The target was a helix-turn-helix domain-containing protein from Micromonosporaceae.

Target sequence: MTTTTTEPPRLVRVEEAARLLNVGRSLAYELVRTGRLRSLKLGNRRLIPREAIEEMIAALTDEQGSH

Starting nanobody, numbered sequentially along the chain: DVQLVESGGGLVQPGGSLRLSCAASGDISRFILLGWYRQAPGKQRELVATIDSTGSTNYADSVKGRFTISRDNAKNTVYLQMNSLRPEDTAVYYCNAFRIISADYAEDYWGQGTLVTVSS

The predicted pose of the binder on its target:
Amino acid sequence: MTTTTTEPPRLVRVEEAARLLNVGRSLAYELVRTGRLRSLKLGNRRLIPREAIEEMIAALTDEQGSH
Amino acid sequence: DVQLVESGGGLVQPGGSLRLSCAASGDISRFILLGWYRQAPGKQRELVATIDSTGSTNYADSVKGRFTISRDNAKNTVYLQMNSLRPEDTAVYYCNAFRIISADYAEDYWGQGTLVTVSS
């Protein structure tokens, strides 16, 4: 039986994306506005797929040359 | 600091193909995103395609299946292969290189653009 923890949401708000990427709120909104962090609208909400966040984290890790 | 120079634009008939190139003056492997944007007269600049440092790509819905972005790190060059061109693809195409410097600061670099005209 699982606890209160479930699979993380597949779509997150921009503020949560900022926390997950460890970037400031303004930079996160800029990433979304310019299409650099892909997003979608569901009703009136702007949401970011977790896959997009994971891709950006991987890209940041690779940019710094980590193996 | 990097300079980006686009080439390969021109006049082409509907259904034709063009390959755009973006030559960089420095090492492109240090940017988390490389991409192509376009701006048609009287419209806002829009994303066309991106390729990240891991090789993952993303495309605007309007170009999926027709355009392919690629990169050659050894040549410091980014490419956009454009097939099945349509009149609505007419625009100035801009190359962009993007990196995040800190939690609050990012840098981007833009080329001067190359004109693609799709007309019979």

All structures and binding effects described here were inferred by computation, not observed in experiments.

The first design carried Ile32Tyr/Phe98Glu/Ala103His. In the binder's CDR1, Ile32 had rested on target Met56, Ala59 and Leu60. In CDR3, Phe98 had lain against target Leu31 and Arg36, while Ala103 touched target Val23 and shared a backbone hydrogen bond with Gly24. For this variant, predicted affinity declined sharply, and no reliable complex emerged. Replacing a hydrophobic ring with a charge was a plausible cause, though the edits could not be separated.

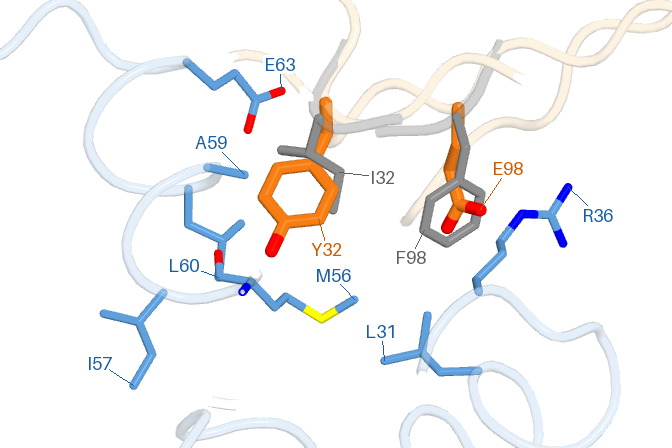
Ile32Tyr and Phe98Glu overlaid on the earlier pose near target Leu31, Arg36, Met56 and Leu60, with old side chains gray, new ones orange and target residues blue. These views use one predicted model apiece and draw its polar contacts as dashes; the discussion ignores those that don't recur across predictions.

Ile32Thr/Ile101Leu/Tyr105Thr was also made from the starting nanobody. Ile32 had its hydrophobic contacts, whereas in CDR3 Ile101 had no lasting partner and Tyr105 only grazed target Leu27. The edits were predicted to render the binder more potent at binding, and this design became the current lead. Thr32 formed hydrogen bonds with target Glu63, while binder Thr54 reached target Asp62 and binder Ile100 reached target Leu31. Neither CDR3 edit added a contact, so the small polar threonine was the likeliest contributor, although it was not tested alone.

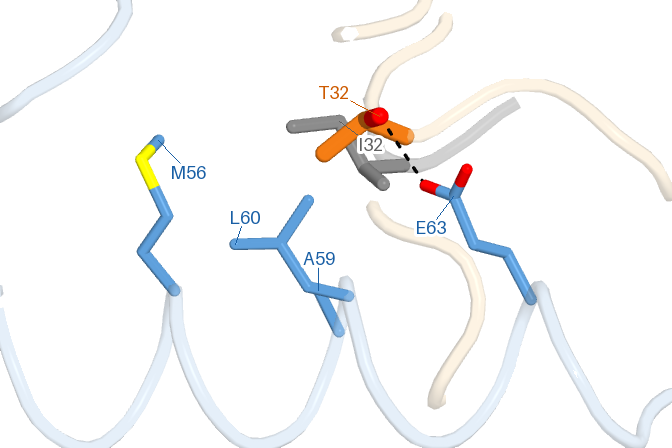
Ile32Thr beside target Met56, Ala59, Leu60 and Glu63.

Ser53Arg changed a CDR2 serine that had hydrogen-bonded to the backbone of target Ala59. There was reason to expect binding neither stronger nor weaker than the current lead's, and the edit was not kept. Arginine preserved that bond, lay along target Asp62 and Glu63, formed a salt bridge with Asp62 and hydrogen-bonded to Ser66. Binder Thr54 lost its contact with Asp62, however, which may have offset the gains.

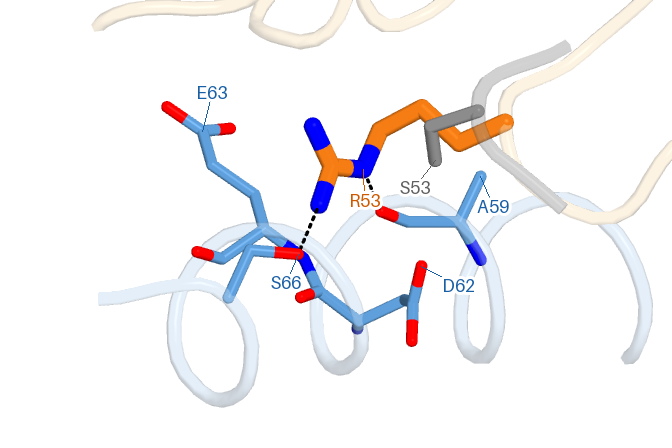
Ser53Arg with target Ala59, Asp62, Glu63 and Ser66.

In Phe31Lys/Ile100Tyr/Ala103Ser, CDR1 Phe31 had only brushed target Glu63, Ile100 had nestled against target Leu31 and Leu60, and Ala103 had held the target loop at Val23 and Gly24. Computed affinity fell far below that of the current lead. The binder could not be placed with confidence. One possible reason was that tyrosine was too bulky and polar for the space by the leucines.

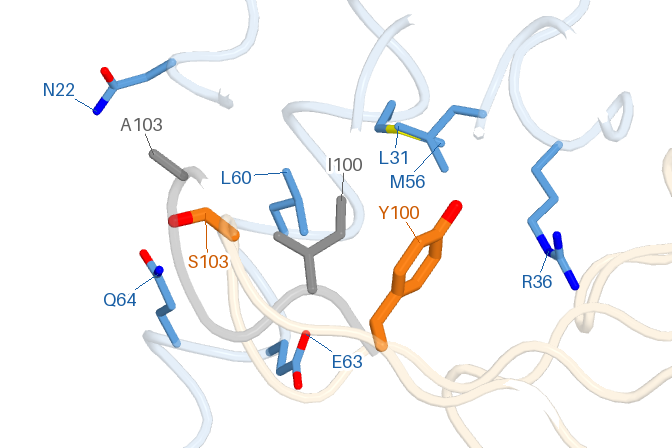
Ile100Tyr and Ala103Ser with target Asn22, Leu31, Met56 and Leu60.

Thr32Gln/Ser53Asn/Arg99Leu altered the binder's grip on target Glu63, which Thr32 had hydrogen-bonded and CDR3 Arg99 had held in a salt bridge. Ser53 had bonded to the target's Ala59 backbone. The edits were expected to leave the binder less potent at binding than the current lead. Asn53 kept the backbone bond, but Gln32 settled on target Leu60 and Leu99 found no stable partner. Losing the polar links to Glu63 probably mattered.

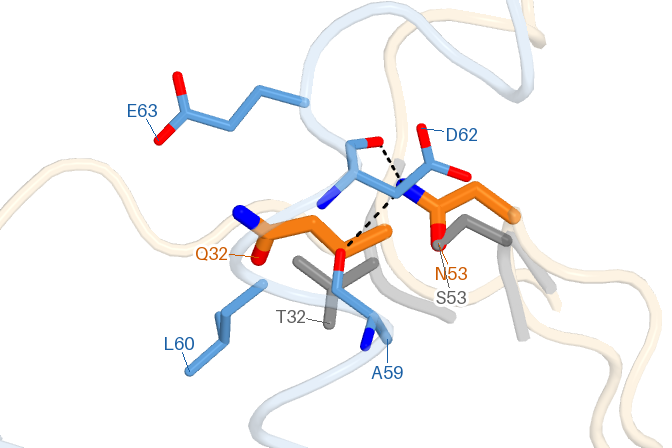
Ser53Asn and Thr32Gln near target Ala59, Leu60, Asp62 and Glu63.

Ala103Ser was then made alone, where the binder's alanine had met target Val23 and Gly24. The modelling suggested that binding was neither stronger nor weaker, and the current lead stood. Serine made the same contacts. A hydrogen bond between backbones needs no particular side chain, which likely explained why either small residue served.

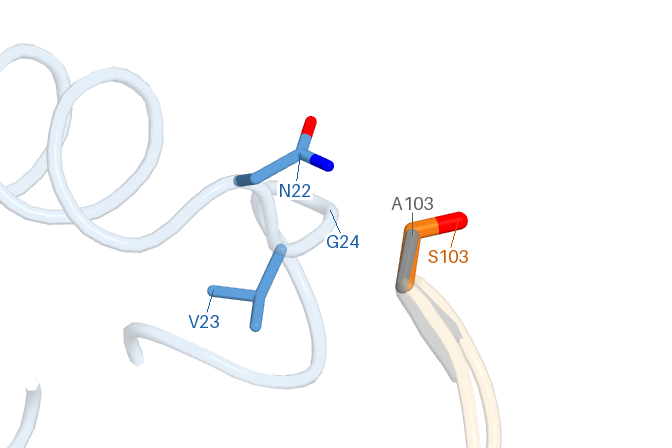
Ala103Ser beside target Asn22, Val23 and Gly24.

The next design was Phe31Tyr/Thr54Val/Ile100Leu. Phe31 had skimmed target Glu63, CDR2 Thr54 had rested on target Ala58 and Asp62, and Ile100 on target Leu31 and Leu60. For this variant, predicted affinity dropped steeply. Tyr31 stayed peripheral, Val54 no longer touched Ala58, and Leu100 exchanged Leu31 for target Leu27. These modest shifts did not fully explain so large a loss, but they suggested that shape mattered even among similar side chains.

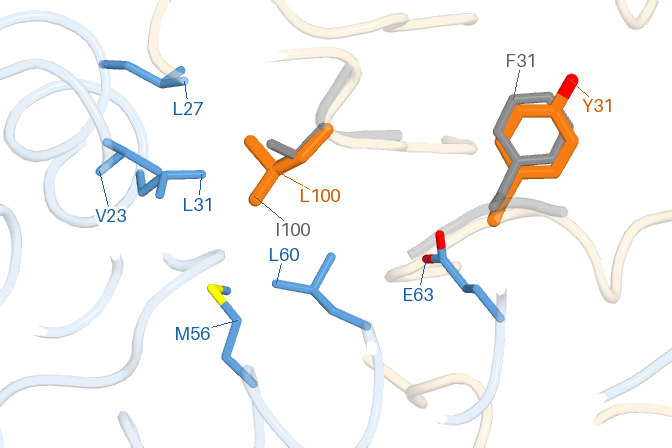
Ile100Leu and Phe31Tyr with target Leu27, Leu31, Leu60 and Glu63.

Thr32Gly/Ser53Asn/Asn58Glu replaced the threonine bonded to target Glu63, the serine bonded to target Ala59, and a CDR2 asparagine at the fringe of target Gly35 and Arg38. The edits were predicted to make the binder much less potent at binding than the current lead. No dependable binding geometry was found. Glycine removed a hydroxyl and may have loosened CDR1, but either other edit could have contributed.

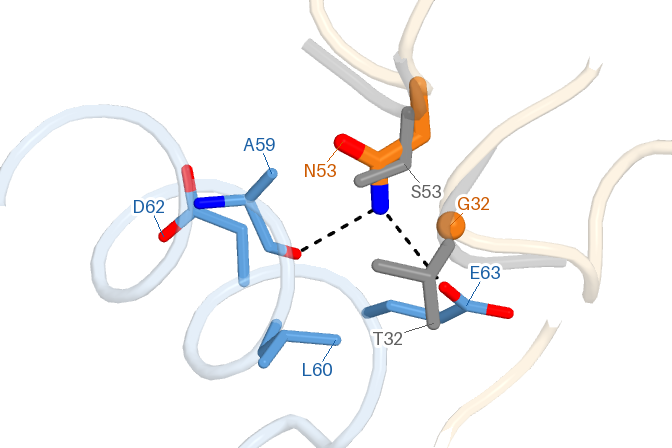
Ser53Asn and Thr32Gly near target Ala59, Leu60, Asp62 and Glu63.

Ser53Tyr put an aromatic ring in place of the serine bonded to the target's Ala59 backbone. There was reason to expect much weaker binding, and the complex could no longer be modelled reliably. Size alone seemed an unlikely cause, since arginine had been tolerated here. A flexible chain could presumably bend along the target helix where a rigid ring could not.

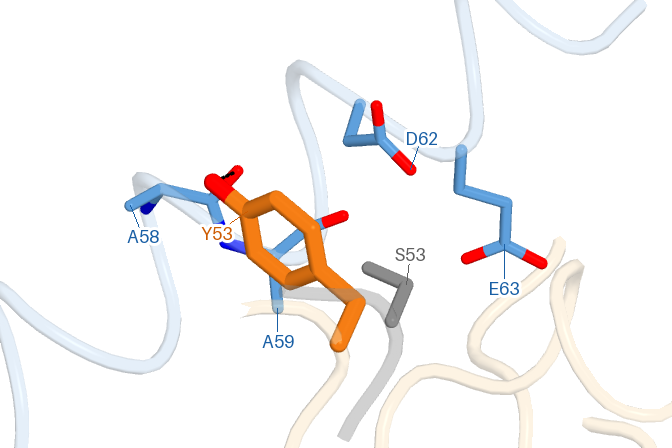
Ser53Tyr with target Ala58, Ala59, Asp62 and Glu63.

Thr32His/Thr54Ile/Phe98Asp touched every CDR. Thr32 had engaged target Glu63, Thr54 had met target Ala58 and Asp62, and Phe98 had covered target Leu31 and Arg36. Modelled affinity declined greatly, with no trustworthy structure to inspect. Aspartate might have seemed a natural partner for Arg36, but it could not supply the ring's nonpolar surface, which was one possible cause of the loss.

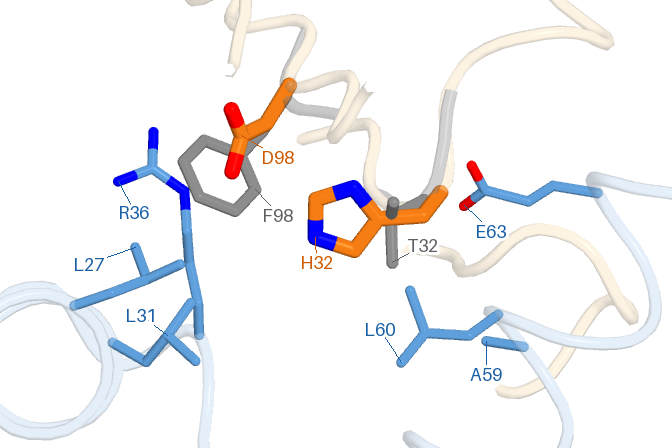
Thr32His and Phe98Asp overlaid on the earlier pose near target Leu31, Arg36, Leu60 and Glu63.

Leu33Glu changed a CDR1 leucine that had leaned against target Arg36. This edit alone was predicted to render the binder far less potent at binding than the current lead. The binder's position became uncertain. The site apparently needed nonpolar packing, and a nearby positive charge probably could not repay the cost of stripping water from a carboxylate.

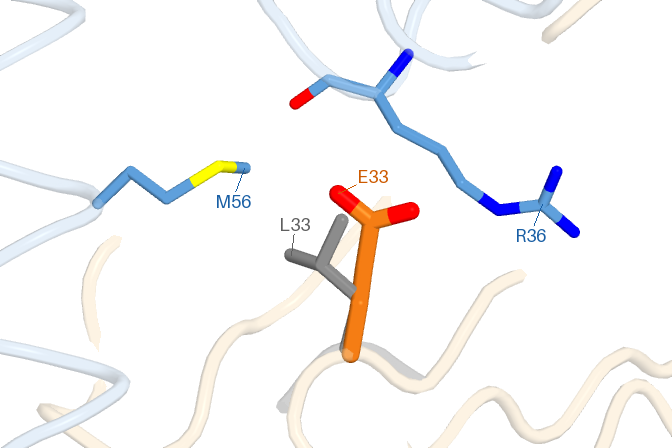
Leu33Glu overlaid on the earlier pose beside target Arg36 and Met56.

Asp52Glu/Asp104Ala/Asp108Asn edited three binder aspartates. Asp52 in CDR2 had touched target Ala59, while in CDR3 Asp104 had grazed target Gly24 and Leu27 and Asp108 had formed a salt bridge with target Arg36. The calculations pointed to much weaker binding and gave no convincing complex. Asparagine could not keep the salt bridge, and the longer acid at position 52 may have been repelled by target Glu55.

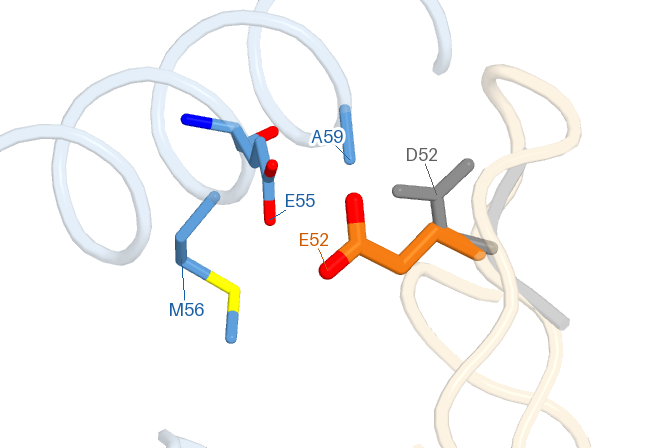
Asp52Glu with target Glu55, Met56 and Ala59.

Asp52Phe/Ala103Ser/Asp104His again changed the aspartates by target Ala59 and by target Gly24 and Leu27, along with the alanine on target Val23. For this variant, predicted affinity improved, and it became the current lead. Phe52 spread over target Glu55, Met56 and Ala59, while positions 103 and 104 kept their contacts. Binder Leu33, Thr54 and Ser56 also gained contacts with target Met56, Ala59 and Glu55, respectively. Exchanging an acid near Glu55 for a ring that covered the helix was the most plausible explanation, though no design isolated it.

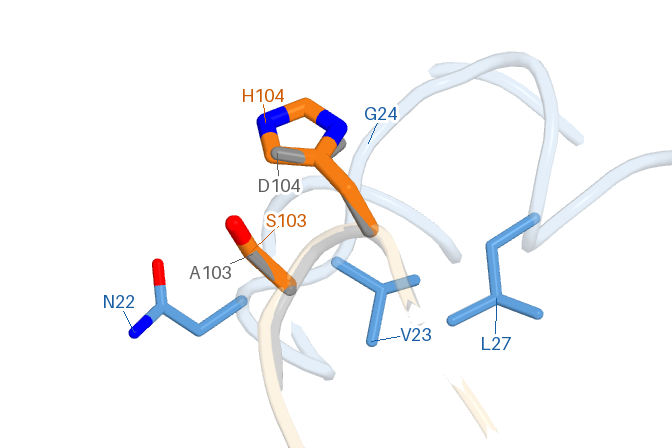
Ala103Ser and Asp104His near target Asn22, Val23, Gly24 and Leu27.

Leu33Tyr/Ser56Asn/His104Val was built on that design. Leu33 had sat against target Arg36 and Met56, CDR2 Ser56 against target Glu55, and His104 lightly against target Gly24 and Leu27. The edits were expected to make the binder far less potent at binding. Tyr33 hydrogen-bonded to Arg36 but left Met56, and binder Thr32 lost a contact with target Leu60. The other edited positions changed little. As with glutamate earlier, a polar group seemed a poor substitute for leucine's fit.

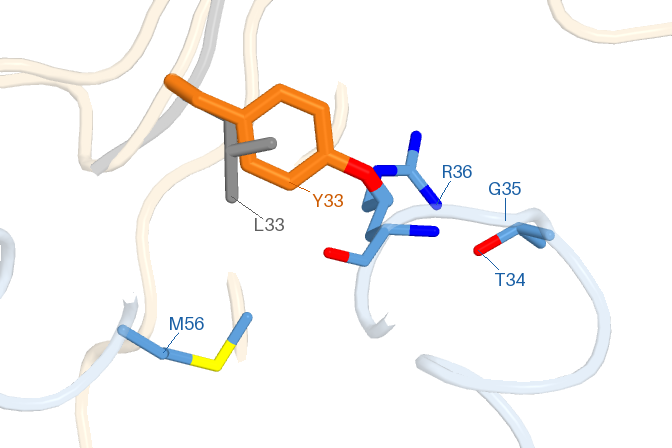
Leu33Tyr with target Thr34, Gly35, Arg36 and Met56.

Phe52Asp/Phe98Leu/Ser103Ala replaced the ring on target Glu55, Met56 and Ala59, the ring on target Leu31 and Arg36, and the serine at target Val23 and Gly24. There was reason to expect binding far weaker than the current lead's, and no credible arrangement of the pair emerged. Alanine and serine had been interchangeable at position 103, so the loss of one or both rings was the likely cause.

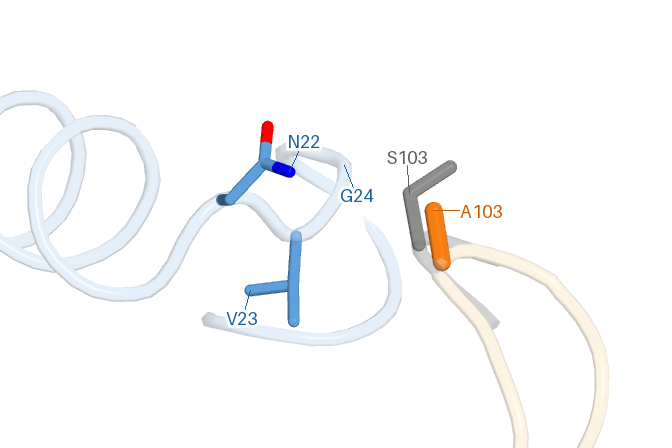
Ser103Ala overlaid on the earlier pose beside target Asn22, Val23 and Gly24.

Ser53Arg was tried again, now next to binder Phe52, where the serine had still bonded to the target's Ala59 backbone. Computed affinity improved, and this design became the current lead. Arg53 lay along target Asp62 and Glu63, hydrogen-bonded to their backbones and formed a salt bridge with Asp62. Binder Ser56 gained a hydrogen bond to target Glu55. This time Thr54 gave up no contact, which suggested that the value of an edit depended on how its neighbors were seated.

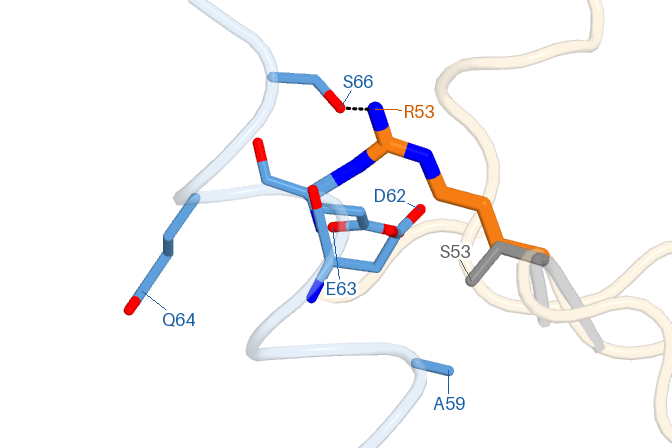
Ser53Arg with target Ala59, Asp62, Glu63, Gln64 and Ser66.

Asn96Glu changed a CDR3 asparagine that had hydrogen-bonded to target Arg36. The edit was predicted to render the binder less potent at binding than the current lead. Glu96 did form a salt bridge with Arg36, but binder Leu33 lost touch with target Met56. Because binder Asp108 already paired with that arginine, another acid may have crowded the site and disturbed its packing.

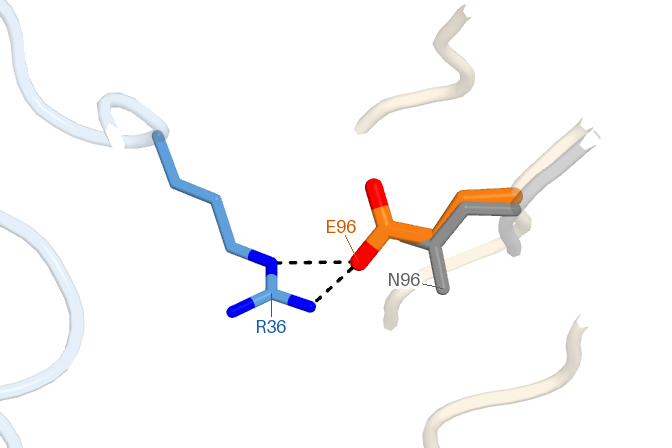
Asn96Glu beside target Arg36.

In Phe98Leu/Ile100Val/Asp108Asn, Phe98 had covered target Leu31 and Arg36, Ile100 had bridged target Leu31 and Leu60, and Asp108 had paired with Arg36. There was reason to expect weaker binding, so the current lead stood. Both shortened hydrophobic side chains lost Leu31, and Asn108 offered Arg36 a hydrogen bond in place of a salt bridge. Either change could have accounted for the decline.

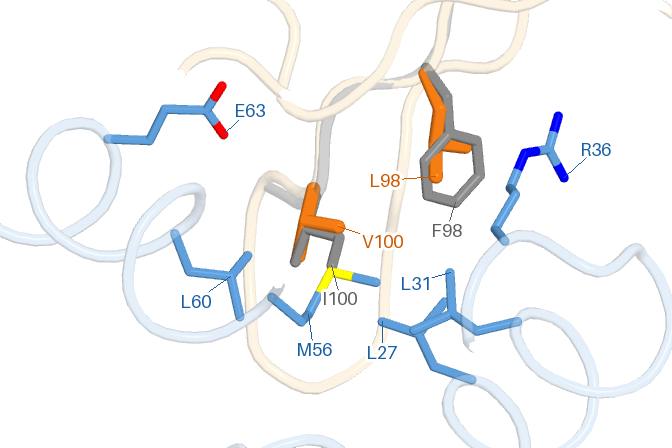
Ile100Val and Phe98Leu with target Leu27, Leu31, Arg36 and Leu60.

The best design overall carried Ile32Thr/Asp52Phe/Ser53Arg/Ile101Leu/Ala103Ser/Asp104His/Tyr105Thr. It was predicted to bind far better than the starting nanobody, with a confidently modelled interface.

Final sequence: DVQLVESGGGLVQPGGSLRLSCAASGDISRFTLLGWYRQAPGKQRELVATIFRTGSTNYADSVKGRFTISRDNAKNTVYLQMNSLRPEDTAVYYCNAFRILSSHTAEDYWGQGTLVTVSS

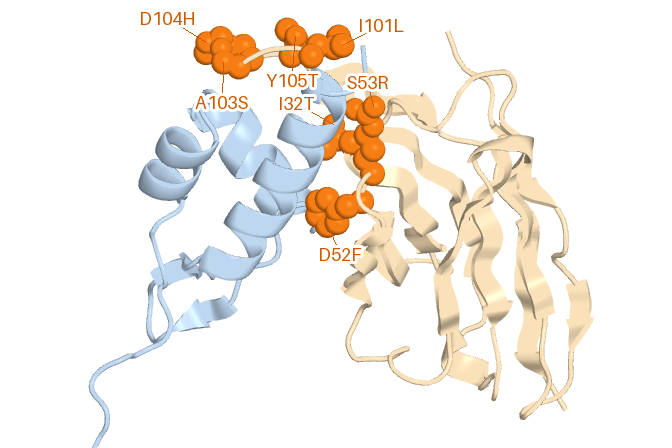
The whole final complex, with the target pale blue, the binder pale orange and the side chains that differ from the start as orange spheres.

Taken together, the predictions favored a closely fitted hydrophobic center. Binder Leu33 lay on target Arg36 and Met56, Phe52 on target Glu55, Met56 and Ala59, Phe98 on target Leu31 and Arg36, and Ile100 on target Leu31 and Leu60. Target Arg36 was best served by a neutral Asn96 and a charged Asp108 on the binder. Framework Tyr37 and Leu47, which were never edited, met target Thr34 and Gly35.

Around that center, the predictions favored threonine at binder position 32 and, once Phe52 was present, a flexible arginine at 53 reaching target Asp62. Binder Thr54 rested on target Ala58 and Ala59, and the polar binder residues Ser56 and Asn58 hydrogen-bonded to target Glu55. Either alanine or serine suited binder position 103, whose backbone held target Gly24.

The predictions disfavored glutamate at binder positions 33 and 96 and tyrosine at 53, each tested alone. Less directly, combined edits argued against acids or leucine at 98, tyrosine at 33, replacing Ile100 and neutralizing Asp108. New hydrogen bonds and salt bridges tended to raise predicted affinity only when the hydrophobic center stayed intact.